The site on this target, a cysteine-rich CPCC domain-containing protein from Methylorubrum, poses a mixed chemical problem. Its hydrophobic F26, I28, F33 and I73 lie among the charged E27, E35, R53 and D74, so a binder must cover greasy surface without stranding polar groups.

Target sequence: MDTDSSRADHSCPCCRCLTLDERGRFEIGPVCFWEDDGQDDRDADIVRGGPNRGLSLTEARRNYATCGAADPIDLPHVRPPTASER

The binder is a nanobody, numbered sequentially along its chain rather than by an antibody scheme.

Starting sequence: EVQLVESGGGLVQPGGSLRLSCVGSGRGANFDVMGWYRQAPGQEPEFLARIIEGRPAIYADSVKGRFTISRDLAKSTVYLQMDYLKPEDTAVYYCNAYNIPVGKQAWGQGTQVTVSS

The predicted pose of the binder on its target:
Amino acid sequence: MDTDSSRADHSCPCCRCLTLDERGRFEIGPVCFWEDDGQDDRDADIVRGGPNRGLSLTEARRNYATCGAADPIDLPHVRPPTASER
Amino acid sequence: EVQLVESGGGLVQPGGSLRLSCVGSGRGANFDVMGWYRQAPGQEPEFLARIIEGRPAIYADSVKGRFTISRDLAKSTVYLQMDYLKPEDTAVYYCNAYNIPVGKQAWGQGTQVTVSS
């Protein structure tokens, strides 16, 4: 239960890459551009209407698997994960 | 690394207005993606607004129509104009910047806004 890990040791719930320093702190992941509002599997179908606008996490996961970003409009802003982020 | 400093907070009566400023500095400062957030004591942080180059600003439903995000690139500054303030708007307000090419966010230390009679 050691919380003294280095930054980027939490998985983004959208792309599952290790791109987040903490969960639920509105961090934007560089791999998929999902902004982590704290959603996870339990509430993945809810559209919260915040920084991810009309996307649920479920839809964002589908988009990432299909095109490489949580929202296709953000494709110009993402990059592939590094080896350490996988 | 980008450093961000918020200012403009204070005590205001319900129905009043405030303009928050967030001044950025540091080598390679980039303000393509900027946002405002707030956190009241004992509550989770709340997204308020985001400005992204080339896209319309995004607002949380709780502030839409009352808050306006804008920026002045010459001054490396993003603003949050807050109108028709309510007691539930009382919180510490934070700005952040996301540098898309680097993939990192920076956060300010916050400015207190108190809406009370």

All structures and binding effects here are computed, not measured. Each variant carries substitutions in the binder and is compared with the parent, the best design so far.

## Positions 31, 57, 102 and 105

Which way does binding move with F to L at position 31, A to L at 57, V to T at 102 and Q to H at 105?

Result: Predicted binding stays put. Positions 31, 57 and 102 make no steady contact before or after. In CDR3, H105 keeps glutamine's packing on target E27 and I28 and its hydrogen bond to the I28 backbone, but drops the bond to the F26 backbone.

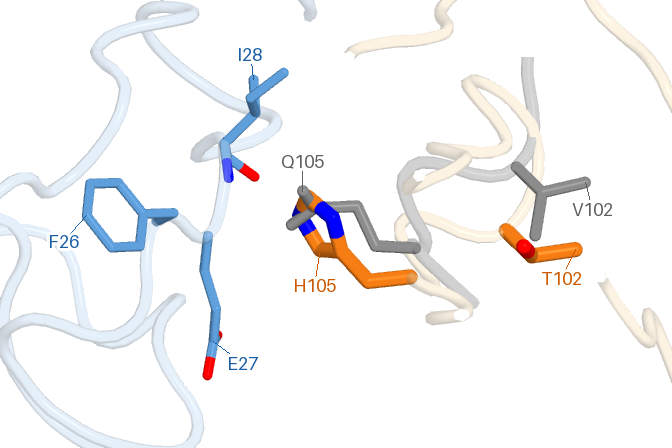
Q to H at 105 and V to T at 102, with target F26, E27 and I28; old side chains are gray, new ones orange and target residues blue. These views use one predicted model apiece and draw its polar contacts as dashes; the text goes by what most predictions agree on, which may be fewer bonds.

## Histidine at 105

Does Q to H at position 105 alone help or harm?

Result: Neither, by prediction. The bond to target I28 again survives while that to F26 goes, suggesting the latter is dispensable.

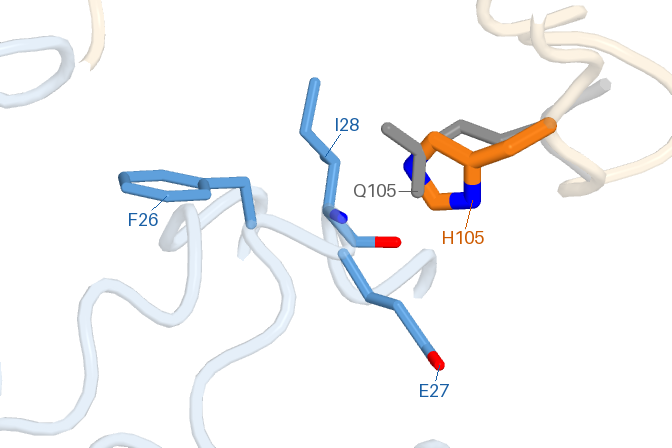
Q to H at 105, with target F26, E27 and I28.

## Asparagine at 105

Does Q to N at position 105 weaken or strengthen the association?

Result: It strengthens the modelled association, and this variant becomes the parent. N105 still touches target E27 and bonds to the I28 backbone, though it stops packing on I28, and binder I58 gains target P51. A shorter amide may hold that bond with less flexibility to give up.

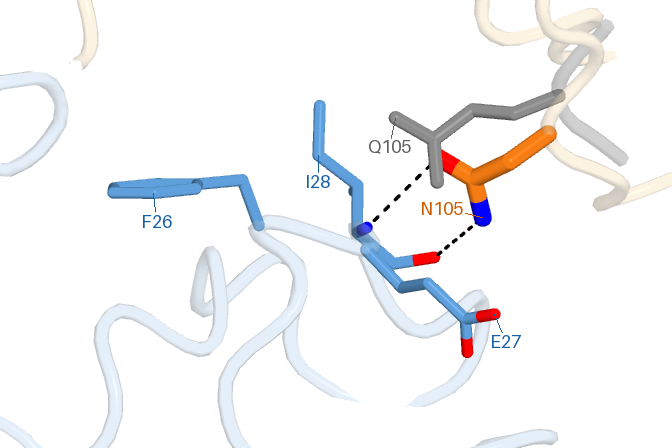
Q to N at 105, with target F26, E27 and I28.

## Positions 58, 98, 100 and 103

Is less affinity retained with I to V at position 58, Y to E at 98, I to L at 100 and G to D at 103?

Result: Yes, far less is predicted. Y98 in CDR3 packs on target I28 and F33, whereas E98 only grazes I28. The binder shifts, and N105 loses its backbone bond. A charge facing hydrophobic surface is a plausible cause, but no substitution is isolated.

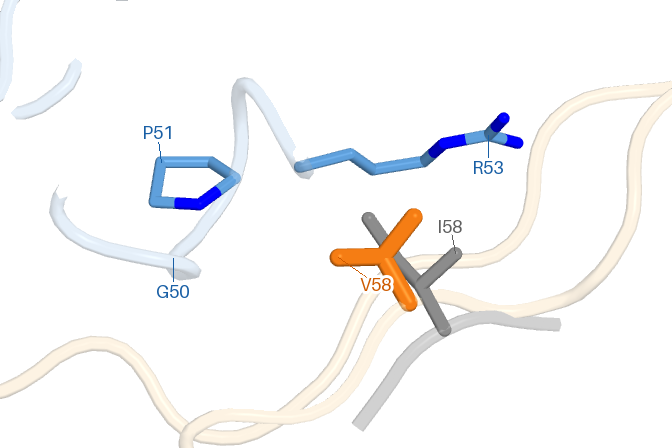
I to V at 58, with target G50, P51 and R53.

## Threonine at 33

What happens with V to T at position 33?

Result: Predicted binding deteriorates. Both CDR1 side chains merely brush target I28 and F33, while binder I58 loses target P51. Threonine's hydroxyl may be unwelcome beside these nonpolar residues.

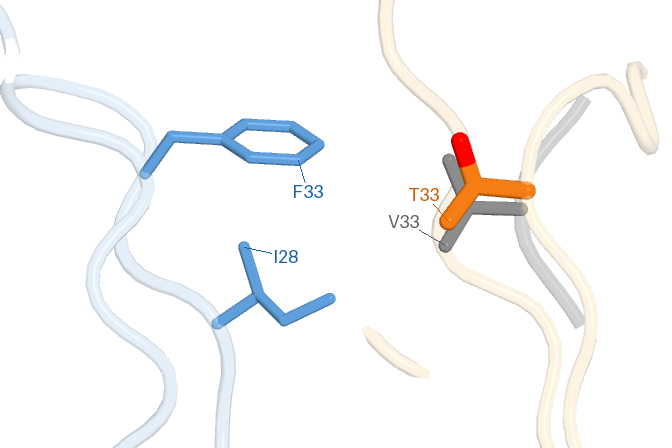
V to T at 33, with target I28 and F33.

## Leucine at 105

Is N to L at position 105 an improvement?

Result: No, it is a large predicted step backward, and the binder has no reliable placement. Unlike glutamine, histidine and asparagine, leucine's side chain cannot hydrogen bond, so the link to the target's I28 backbone probably matters.

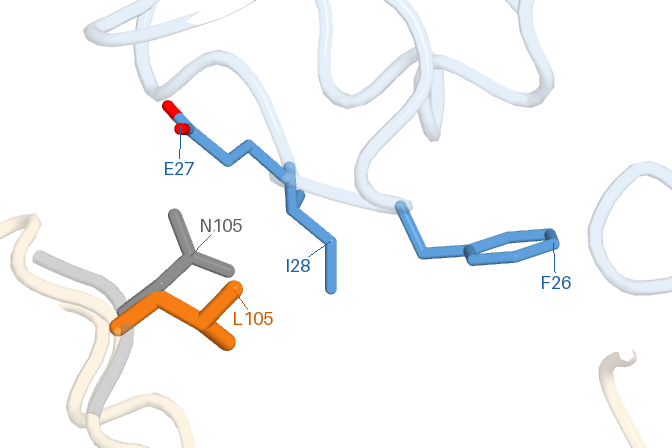
N to L at 105, with target F26, E27 and I28.

## Alanine at 100

In what direction, if any, does I to A at position 100 move binding?

Result: Downward, in the model. I100 in CDR3 rests on target H77, while alanine holds no steady contact, presumably being too short.

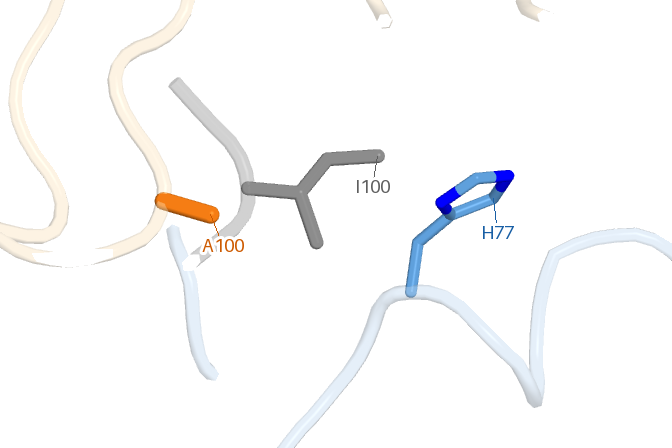
I to A at 100, with target H77.

## Phenylalanine at 52

Does I to F at position 52 help or harm?

Result: It is predicted to help, and the parent now carries it. I52 in CDR2 hardly reaches target F33, but F52 packs on both F33 and H77. Binder V33 and I100 also gain nonpolar contacts, so the larger side chain probably fills a gap.

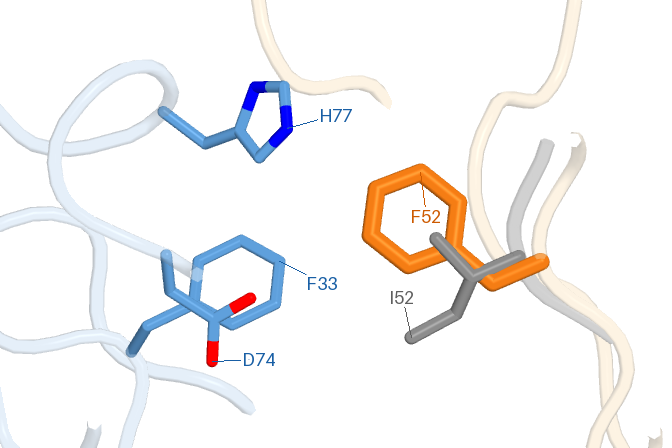
I to F at 52, with target F33, D74 and H77.

## Leucine at 29

Does A to L at position 29 weaken or strengthen the association?

Result: The prediction shows neither, and the parent stays. This CDR1 position has no lasting target contact with either side chain.

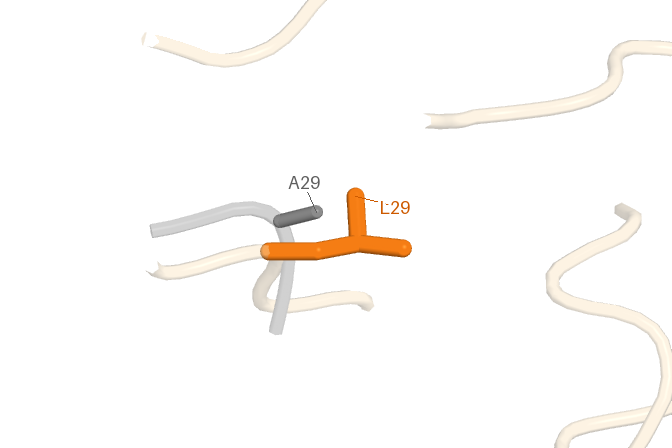
A to L at 29, with no target residue near enough to draw.

## Positions 30, 52, 55 and 57

Is less affinity retained with N to R at position 30, F to M at 52, R to Y at 55 and A to L at 57?

Result: No, predicted affinity rises, and all four substitutions enter the parent. Positions 30 and 57 stay off the target, and M52 keeps the packing on target F33 and H77. In CDR2, Y55 preserves arginine's packing and backbone hydrogen bond at target I73, trading a salt bridge with D74 for packing and a hydrogen bond at H77. That trade may help, but the credit cannot be divided.

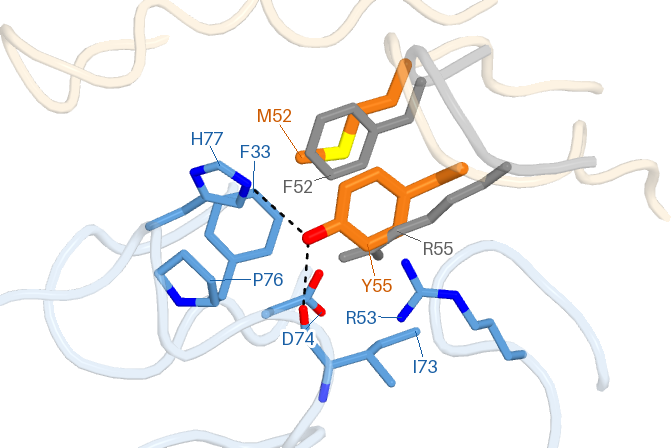
R to Y at 55 and F to M at 52, with target F33, R53, I73, D74, P76 and H77.

## Tryptophan at 98

What happens with Y to W at position 98?

Result: Predicted binding deteriorates sharply. W98 keeps tyrosine's packing on target I28 and F33, adding P30 and a hydrogen bond to the I28 backbone. These contacts do not explain the loss; perhaps the larger ring fits only with strain.

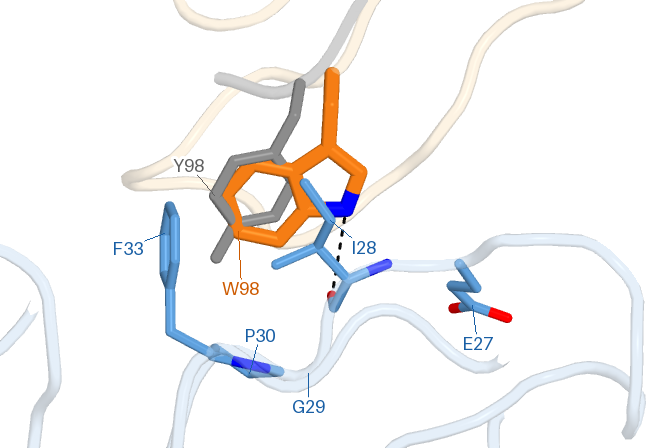
Y to W at 98, with target E27, I28, G29, P30 and F33.

## Tryptophan at 55

Is Y to W at position 55 an improvement?

Result: No, it is a predicted step backward. W55 still leans on target I73 but loses the bond to its backbone and all contact with H77. Tyrosine's shape and hydroxyl seem better matched to this partly polar spot.

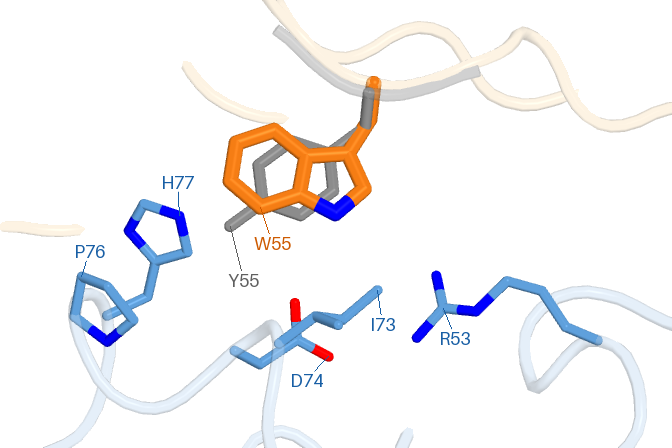
Y to W at 55, with target R53, I73, D74, P76 and H77.

## Positions 58, 98, 100 and 103 again

Which way does binding move with I to M at position 58, Y to F at 98, I to M at 100 and G to N at 103?

Result: Steeply downward, by prediction. F98 keeps tyrosine's packing, while M58 adds target R53, M100 adds F33 and N103 settles against P30. The contacts leave the drop unexplained, and no single substitution can be blamed.

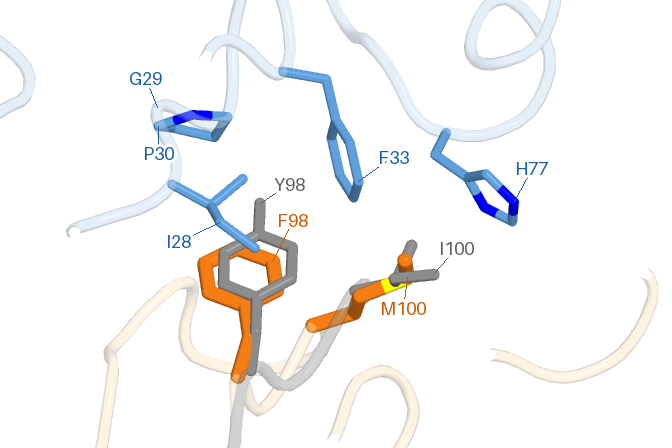
Y to F at 98 and I to M at 100, with target I28, G29, P30, F33 and H77.

## Glutamate at 103

Does G to E at position 103 help or harm?

Result: Neither, in the model, so glycine stays. G103 in CDR3 skims target P30, whereas E103 packs on it and forms a salt bridge with target R79. However, binder R50 loses its salt bridge with target E35, and binder P45 leaves target F26, possibly cancelling the gain.

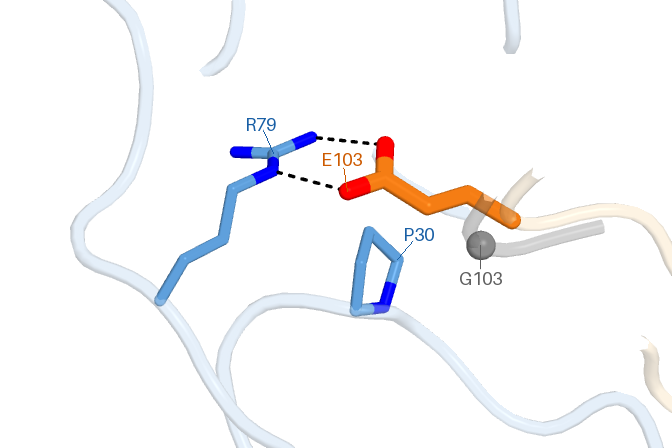
G to E at 103, with target P30 and R79.

## Arginine at 104

Does K to R at position 104 weaken or strengthen the association?

Result: Neither is predicted, and lysine remains. K104 in CDR3 hydrogen bonds to the backbone of target S6, which arginine only brushes, so that bond seems to count for little.

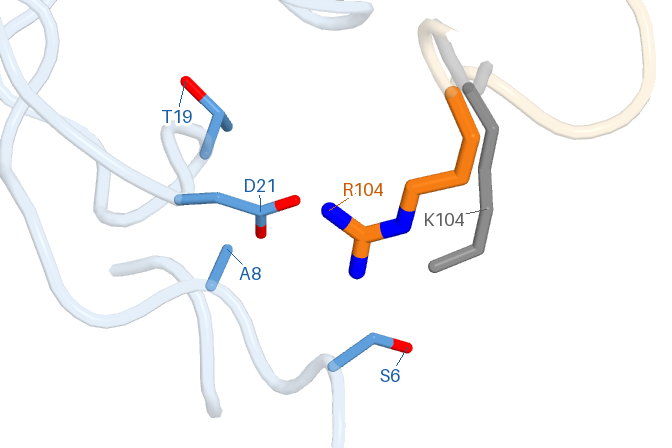
K to R at 104, with target S6, A8, T19 and D21.

## Phenylalanine at 59

Is less affinity retained with Y to F at position 59?

Result: No, predicted affinity is about the same, and the parent stands. Y59 in CDR2 scarcely meets target G49, and F59 has no steady contact.

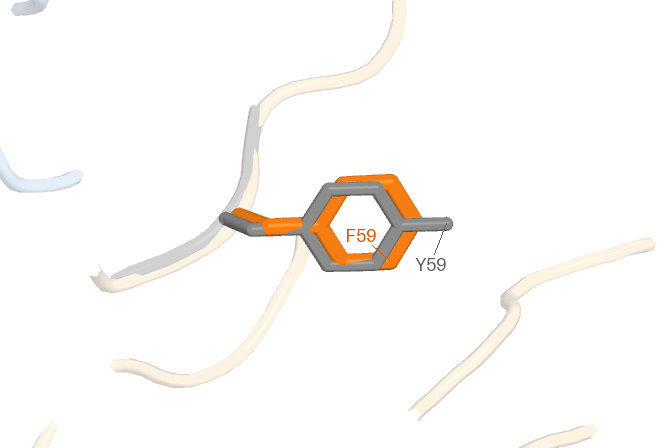
Y to F at 59, with no target residue near enough to draw.

## Arginine at 59

What happens with Y to R at position 59?

Result: Predicted binding stays level, so tyrosine is kept. Arginine also loses the faint touch on target G49, and its charge finds no steady target partner.

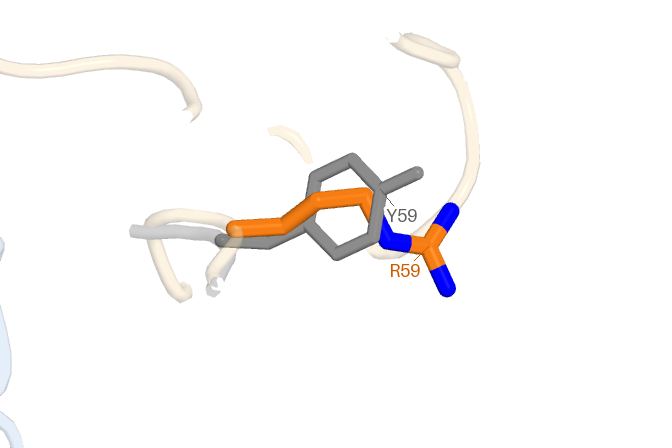
Y to R at 59, with no target residue near enough to draw.

## What the target wants

The best design carries R30, M52, Y55, L57 and N105. It is predicted to bind far better than the start, with a confidently modelled interface.

Final sequence: EVQLVESGGGLVQPGGSLRLSCVGSGRGARFDVMGWYRQAPGQEPEFLARIMEGYPLIYADSVKGRFTISRDLAKSTVYLQMDYLKPEDTAVYYCNAYNIPVGKNAWGQGTQVTVSS

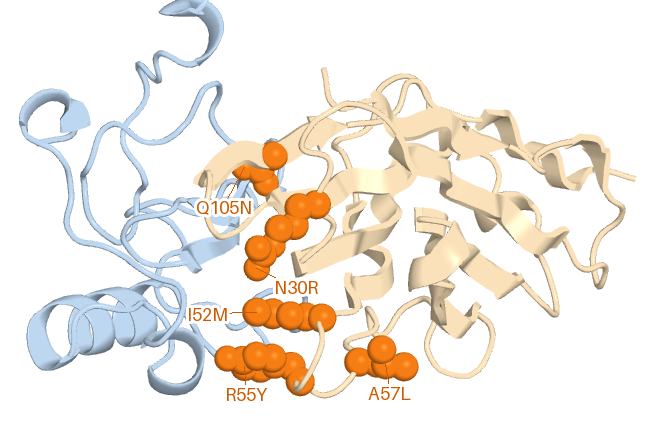
The final complex, with the target pale blue, the binder pale orange and side chains that differ from the start as orange spheres.

The predictions favor a short polar side chain at binder position 105, bonding to the target's I28 backbone. Around target I28, F33 and H77, they favor valine at 33, tyrosine at 98, isoleucine at 100 and a long or aromatic nonpolar residue at 52. At 55, they favor tyrosine spanning target I73 and H77.

The binder's framework residues Y37, P45, F47 and W107 cover target F26, and binder R50 pairs with target E35, though none is varied here. Binder I58 rests on target P51. Positions 29, 59, 103 and 104 tolerate the single substitutions tried, without predicted gain.

The predictions disfavor leucine at 105, threonine at 33, alanine at 100, tryptophan at 55 or 98, and both joint changes at 58, 98, 100 and 103. Added contacts alone do not ensure better predicted binding.